Mutations in a minibinder against the addiction module toxin RelE

The target is the addiction module toxin RelE, from Bacteria candidate phyla.

Target sequence: MIWQIALYTDEEGKCPVEEFLDSIPISHRAKILQRVQMLAEWGPNLPYPYSSQVEGALRELRAPYGKSQYRVLYYGDIHRVFVLLHAFRKQTDEIPEQEKQVARQRMQADQQEKGV

Starting binder sequence: MTEEEARELADALREHLDVDAELTPDGDRYRGRLRMRDAAGREVELVLDNVRDRRPSSASLGLKIISLVAAQRAASRREPDADGPIRLRRISD

Modelled complex:
């Protein structure tokens, strides 16, 4: 059974992960896309260092490129869909709380829209 | 998306995903062919015929393509509709 990839989309139809990907050079973007493809192919079994738990259901997808450390925060829903919530370039050893809070709020909003 | 952006995306897909892509944007629609090896090592081609992308950006198309690639490389997959805008063909004999 394959897992599908979906993007969190806000009520205005904006997709923050897509906007982030369009804001970075295409070579960097391609690395992130390759890691998203790995997530879709391997599903929940995608191991460290490609993915790891952040908190609760929230996970991070890791995409290093040169000195840049990209992260995509995501969760898996009950329908085998990985929902990509928030993408950013990590500039510190730990994920800042602000980035986690953005992802957490989007995950909660996505779950409520799906009635789960 | 411009023809140049489509070519850059195709180059990146070949380099990072081992997918040979030929992409021709036409306004909010796309034509193209994606050639890759499936989970069984067989060479396959997905034909993109008049596919709409309501968010016409390189990132949006890239994300759609990686989902199609993952479906072909998953251990269990369902073949696309033969008459749909995304059609599967086996290339190698």
């Amino acid at each position: 059974m394959i897992w599908q990839i979906a993007l969190y989309t806000d009520e205005e139809g904006k997709c923050p992960v897509e906007e982030f990907l369009d804001s970075i050079p295409i070579s960097h973007r391609a690395k992130i896309l390759q890691r998203v493809q790995m997530l879709a192919e391997w599903g929940p079994n995608l191991p460290y260092p490609y993915s790891s738990q952040v908190e609760g259901a929230l996970r991070e997808l890791r995409a290093p490129y040169g000195k840049s450390q990209y992260r995509v925060l995501y969760y898996g829903d009950i329908h085998r869909v990985f929902v990509l919530l928030h993408a950013f370039r990590k500039q510190t050893d730990e994920i800042p709380e602000q980035e986690k809070q953005v992802a957490r709020q989007r995950m909660q909003a996505d779950q409520q829209e799906k009635g789960v | 998306m411009t023809e140049e952006e489509a070519r850059e995306l195709a180059d990146a897909l070949r380099e990072h995903l081992d997918v040979d892509a030929e992409l021709t944007p036409d306004g909010d629609r796309y034509r193209g062919r994606l050639r890759m090896r499936d989970a069984a090592g067989r060479e396959v081609e997905l034909v993109l015929d008049n596919v709409r992308d309501r968010r016409p950006s390189s990132a949006s198309l890239g994300l759609k393509i990686i989902s199609l690639v993952a479906a072909q490389r998953a251990a269990s997959r369902r073949e696309p509709d033969a008459d749909g805008p995304i059609r599967l063909r086996r290339i190698s004999d």

All structures and outcomes below are computed predictions, plausible but untested by experiment.

1. Does the Ala70Gly mutant bind RelE more tightly than the starting binder, our first baseline? Prediction: No; binding is weaker. Ala70, in the binder's second helix, rests against target Ala40, whereas the glycine mutant has no reliable bound position. Removing the methyl group probably costs both a snug contact and some helix stability. Ala70 stays.

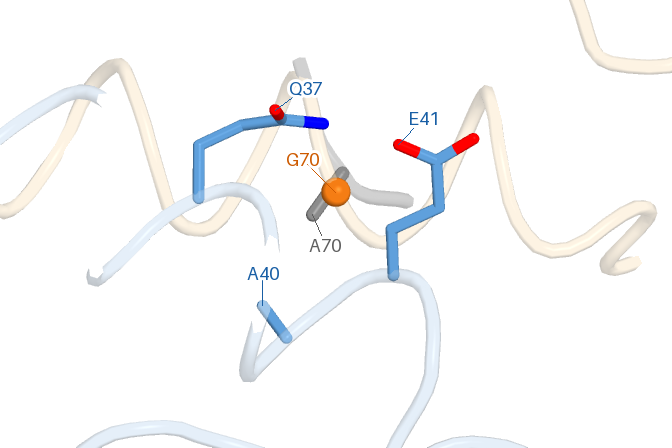
Ala70Gly near target Gln37, Ala40 and Glu41, with the old side chain in gray, the new residue in orange and target residues in blue. Only one of the repeated predictions is pictured each time, with dashes for its possible hydrogen bonds; the discussion ignores those that don't recur across predictions.

2. Does Arg55Lys damage the interface? Prediction: No, binding likely holds. Arg55, in a binder loop, forms a salt bridge with target Glu18. Lysine keeps the positive charge but only grazes target Glu18 and Glu19, which suggests that the bridge contributes little. With nothing gained, the baseline keeps arginine.

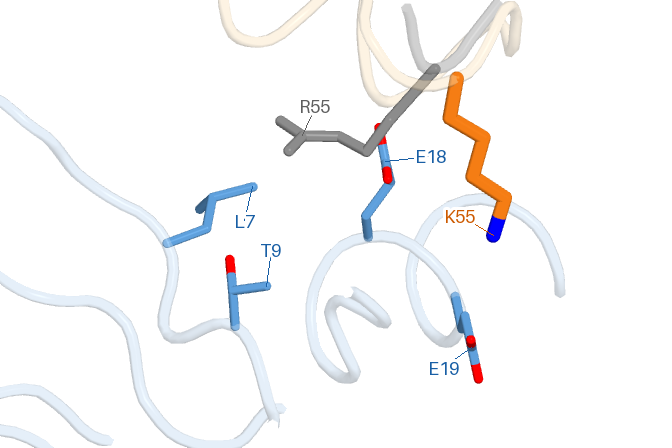
Arg55Lys beside target Leu7, Thr9, Glu18 and Glu19.

3. In which direction does Ser57Trp push binding? Prediction: Downward. Ser57, in the loop just before the binder's second helix, hydrogen-bonds to target Glu18 and Asp22. With tryptophan, the binder cannot be placed with confidence. A small hydroxyl probably fits this acidic pair in a way that a bulky ring cannot, and serine is retained.

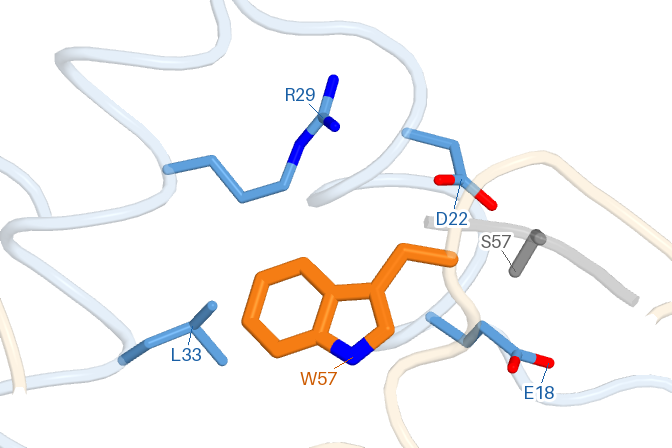
Ser57Trp laid onto the baseline's pose, with target Glu18, Asp22, Arg29 and Leu33.

4. Does the Leu17Asn mutant bind more tightly than the baseline? Prediction: Yes, it binds more tightly. Leu17, in the binder's first helix, lies against target Gln34 and Gln37. Asparagine keeps only the Gln34 contact, while binder Arg73 gains a salt bridge with target Glu41. An amide may suit these polar neighbors better, or the benefit may come through the new bridge. This mutant becomes the baseline.

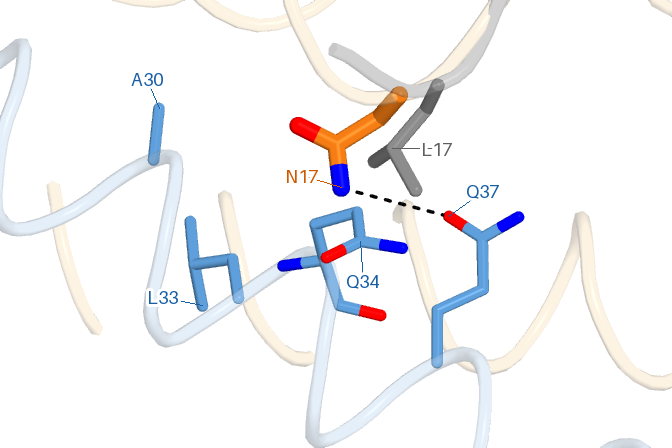
Leu17Asn with target Ala30, Leu33, Gln34 and Gln37.

5. Does Leu9Phe harm the interface? Prediction: Yes, binding likely suffers. Leu9, in the binder's first helix, only brushes target Ile26 and Leu33. Phenylalanine presses against both and binder Glu8 reaches Ile26, but binder Arg55 loses a hydrogen bond to the backbone of target Gly13. The ring may shift the binder's seating, so that more local contact gives a poorer overall fit. Leu9 stays.

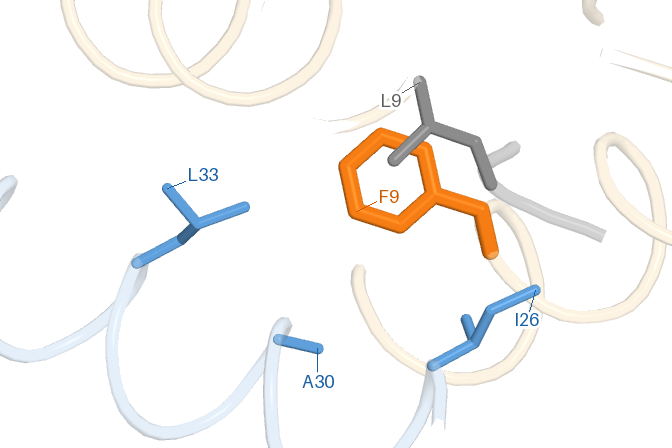
Leu9Phe facing target Ile26, Ala30 and Leu33.

6. In which direction do Ser58Asn and Ala70His together push binding? Prediction: Sharply downward. In the binder's second helix, Ser58 hydrogen-bonds to target Arg29 and Ala70 sits against target Ala40. The double mutant has no dependable docked arrangement. Either larger side chain could crowd its site, but their effects cannot be separated here. Neither is kept.

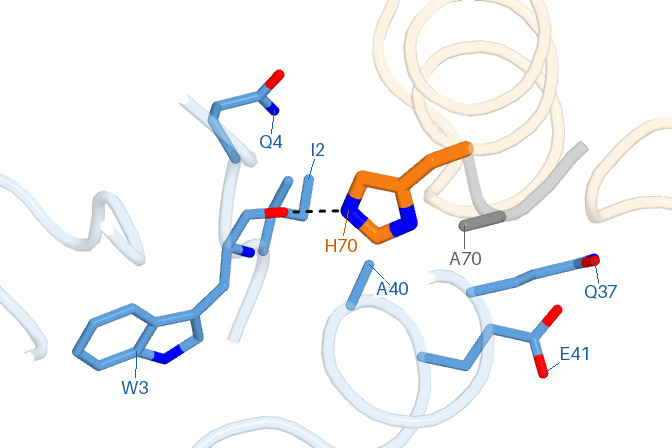
Ala70His, one of the paired mutations, with target Ile2, Gln37, Ala40 and Glu41.

7. Does the Ser58Trp mutant hold the target more tightly than the baseline does? Prediction: No; binding is weaker. Serine's hydrogen bond to target Arg29 gives way to ring contacts with target Ile26, Arg29 and Leu33. Meanwhile, target Gln37 gains contact with binder Asn17 and loses it with binder Val69. The added surface apparently fails to repay the lost bond and altered fit, so Ser58 remains.

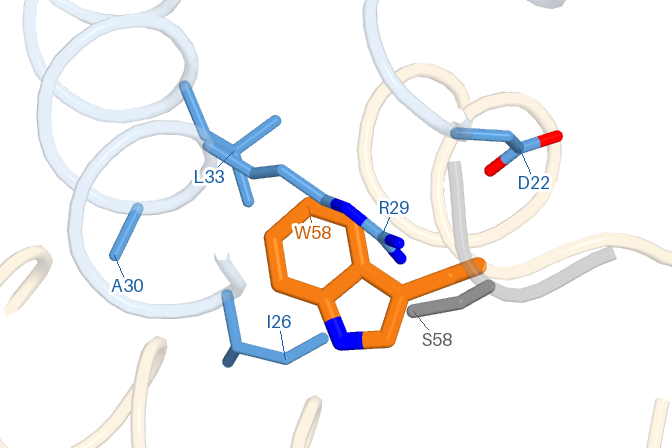
Ser58Trp among target Asp22, Ile26, Arg29, Ala30 and Leu33.

8. Is Ala74Val damaging to the interface? Prediction: No, it likely benefits binding. In the baseline, Ala74 of the binder's second helix makes no consistent target contact. Valine reaches target Ile2 and Glu41, and binder Arg77 gains a salt bridge to Glu41 and a hydrogen bond to its backbone. The larger nonpolar group seems to fill a gap and settle this end of the helix. Val74 joins the baseline.

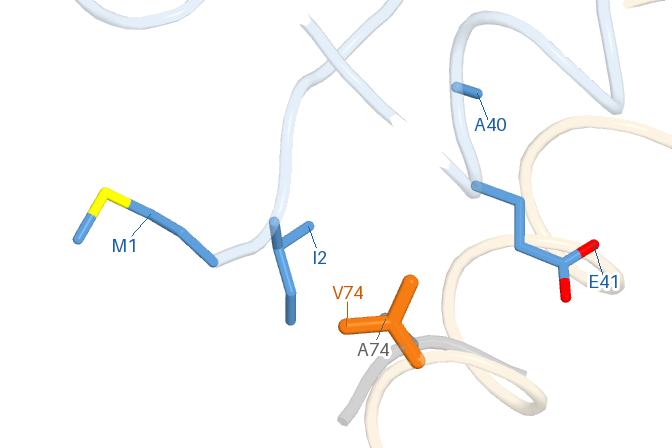
Ala74Val near target Met1, Ile2, Ala40 and Glu41.

9. Which way does Gly62Val move binding? Prediction: Steeply downward. Gly62, in the binder's second helix, lies just within reach of target Leu33. Valine presses on that leucine and binder Glu8 meets target Ile26, but binder Ile66 and Val69 lose their respective contacts with target Val36 and Gln37. Binder Arg77 also loses its hydrogen bond to the backbone of target Glu41. Valine probably wedges the helix away from the target. Glycine stays.

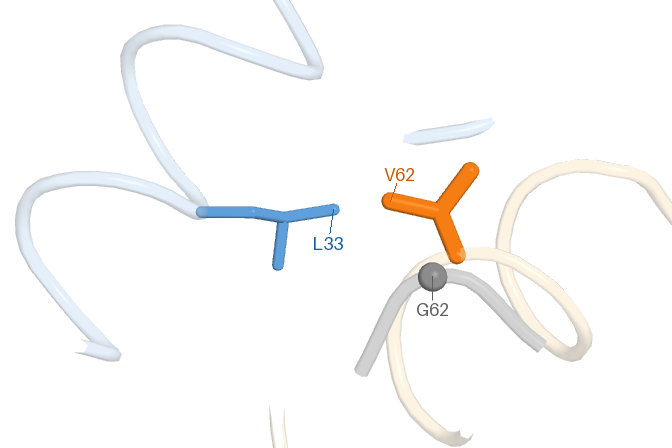
Gly62Val opposite target Leu33.

10. Does the Glu79Asn mutant bind more tightly than the baseline? Prediction: Yes, binding is tighter. Position 79 lies in a binder loop after the second helix, where neither residue touches the target consistently. The mutation removes a negative charge, but the contacts do not explain the gain. Asn79 is carried forward.

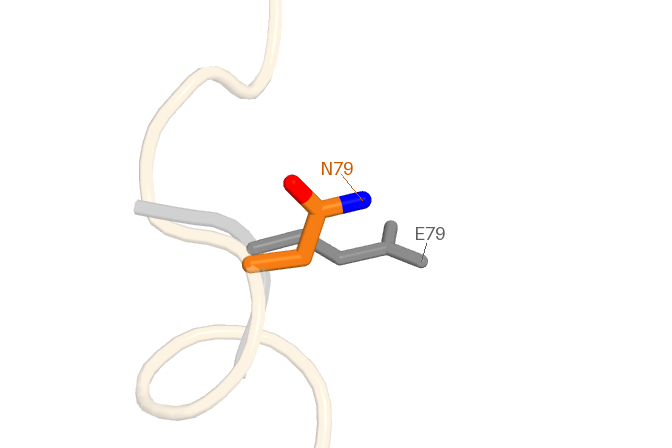
Glu79Asn, with no target residue close enough to draw.

11. Does Ile66Leu impair the interface? Prediction: Yes, binding likely suffers. Ile66, midway along the binder's second helix, contacts target Leu33, Val36 and Gln37; leucine misses Val36. Binder Asn17 also parts from target Gln34, although binder Ser60 gains a hydrogen bond to target Glu18. The two side chains are equal in size, so shape is the likely cause: leucine branches farther from the backbone. The baseline is unchanged.

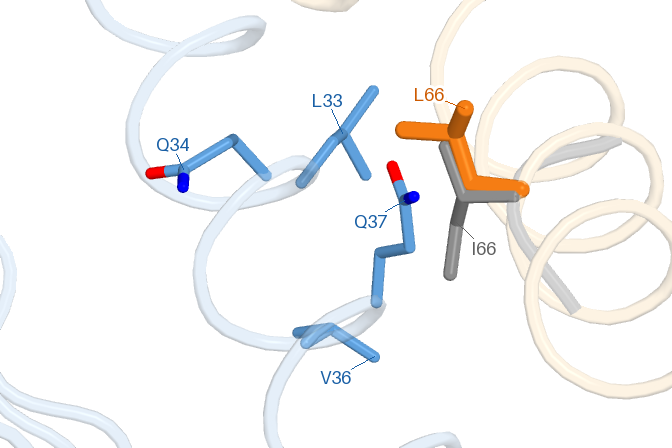
Ile66Leu against target Leu33, Gln34, Val36 and Gln37.

12. In which direction does Leu63Val push binding? Prediction: Nowhere; it stays about the same. Leu63, in the binder's second helix, nestles against target Leu7, Leu33 and Val36. Valine touches target Ile5 and Leu7, and binder Asn17 loses contact with target Gln34. This hydrophobic patch seems to accept either aliphatic side chain. The baseline keeps leucine.

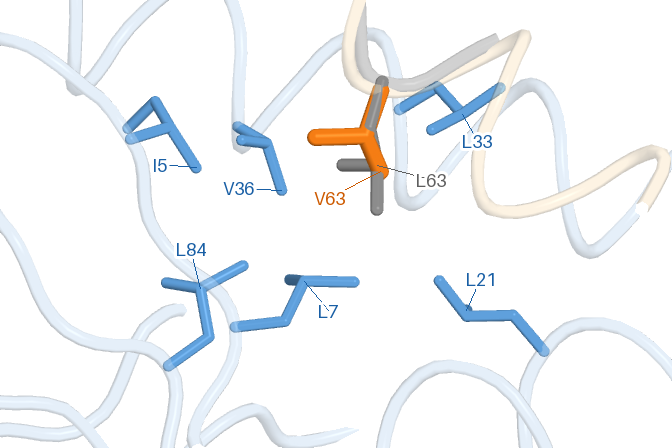
Leu63Val among target Ile5, Leu7, Leu21, Leu33, Val36 and Leu84.

13. Is the Ser58Arg mutant a tighter binder than the baseline? Prediction: No; binding is far weaker. Where serine hydrogen-bonds to target Arg29, arginine puts one positive charge beside another. Repulsion probably compounds the lost bond and added bulk, and a new contact between binder Glu8 and target Ile26 does not compensate. Ser58 is kept.

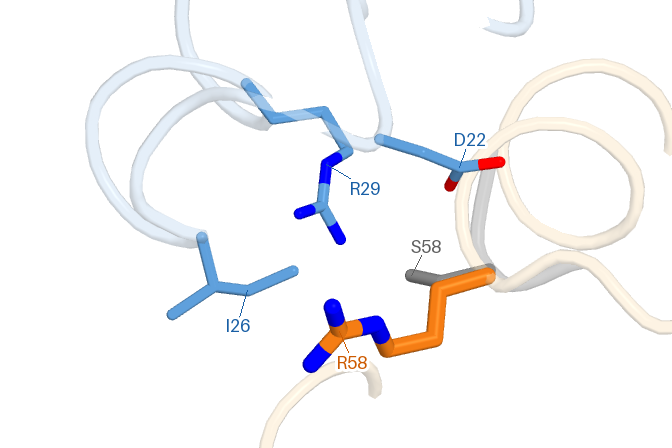
Ser58Arg with target Asp22, Ile26 and Arg29.

14. Do Val19Ile and Ile66Val together damage the interface? Prediction: No, they likely benefit binding. Val19, in a binder loop, has no lasting target contact, while isoleucine just reaches target Gln37. Binder Val66 keeps target Leu33 and Gln37 but gives up Val36, and binder Ala70 gains contact with Gln37. Losing Val36 is therefore tolerable here. Unlike leucine, valine shares isoleucine's branching next to the backbone, which may suit the site, but neither mutation can be credited alone. Both enter the baseline.

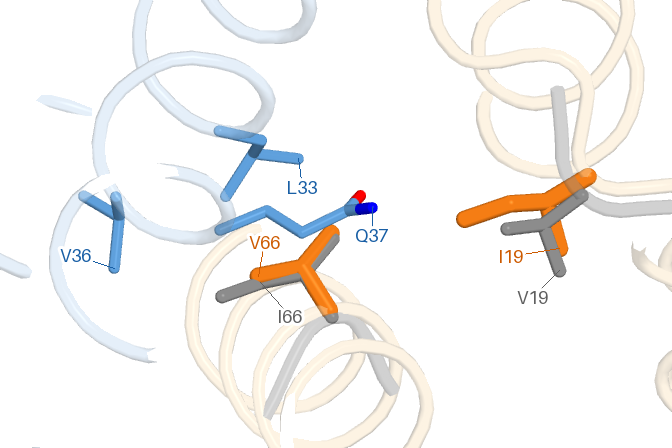
Ile66Val and Val19Ile with target Leu33, Val36 and Gln37.

15. Which way does Arg78Glu shift binding? Prediction: Neither way, to any clear degree. Arg78, at the end of the binder's second helix, has no stable target contact. Glutamate hydrogen-bonds to the backbone of target Met1, but a bond at the rim may be worth little more than one to water. The mutation is not adopted.

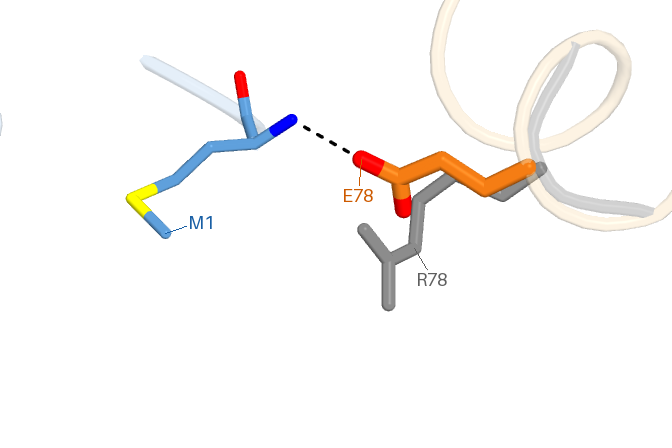
Arg78Glu beside target Met1.

16. Does the Arg14Ala mutant bind more tightly than the baseline? Prediction: No, binding is essentially unchanged. Neither residue at this position in the binder's first helix engages the target consistently, which probably explains why losing a long, charged side chain matters so little. Arg14 stays.

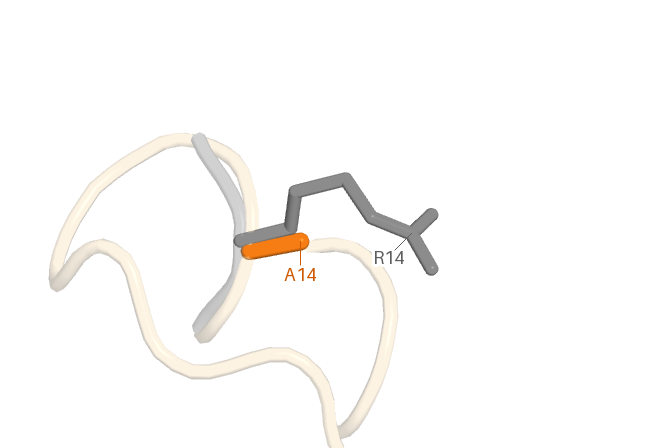
Arg14Ala, with no target residue near enough to show.

17. Does Arg89Ile hurt the interface? Prediction: Yes, binding likely suffers. Neither residue in this loop near the binder's C-terminus keeps contact with the target, so the contacts offer no explanation. An effect on the binder's own fold is possible. Arginine is retained.

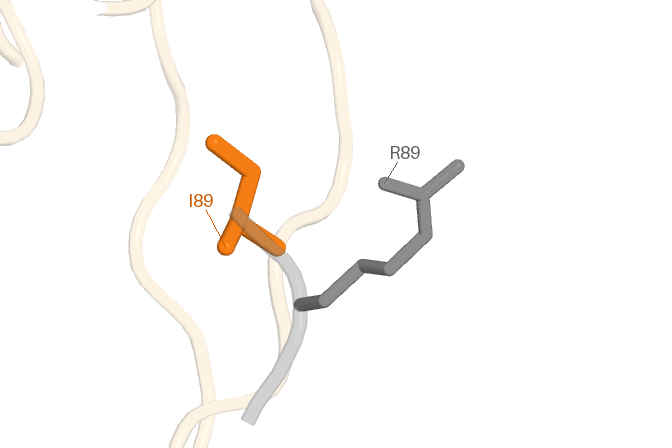
Arg89Ile, with the baseline laid onto the mutant's pose and no target residue close enough to draw.

The best design is mutant 14, which carries Leu17Asn, Val19Ile, Ile66Val, Ala74Val and Glu79Asn. It is predicted to bind far better than the starting binder, and its interface is modelled with confidence.

Final binder sequence: MTEEEARELADALREHNDIDAELTPDGDRYRGRLRMRDAAGREVELVLDNVRDRRPSSASLGLKIVSLVAAQRVASRRNPDADGPIRLRRISD

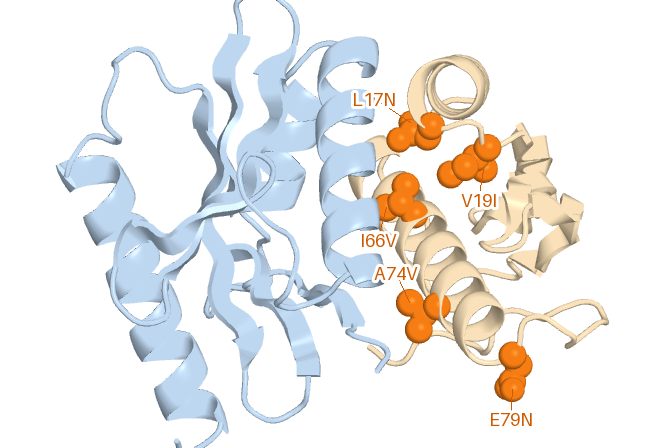
The final complex, with the target in pale blue, the binder in pale orange and side chains that differ from the start as orange spheres.

Against this target, the predictions favor an interface carried by the binder's second helix and the residue just before it. At the near end, they favor small hydrogen-bonding side chains: Ser57 for target Glu18 and Asp22, and Ser58 for target Arg29, with binder Ala59 and Ser60 lying against Glu18. In the middle, they favor leucine or valine at binder position 63, on the hydrophobic patch around target Leu7, and valine or isoleucine at 66, against target Leu33 and Gln37. Binder Gly62 and Ala70 appear to let the helix lie close.

At the far end, the favored Val74 meets target Ile2 and Glu41, while binder Arg73 and Arg77 form salt bridges with that glutamate. The binder's first helix adds support, with asparagine preferred to leucine at 17, beside target Gln34. Binder Asn79 is also favored, for reasons the contacts do not reveal.

In the binder, the predictions disfavor bulk at 9, 57, 58 and 62, positive charge at 58, leucine at 66, glycine at 70 and isoleucine at 89. Overall, they reward an added contact most when the rest of the helix stays seated.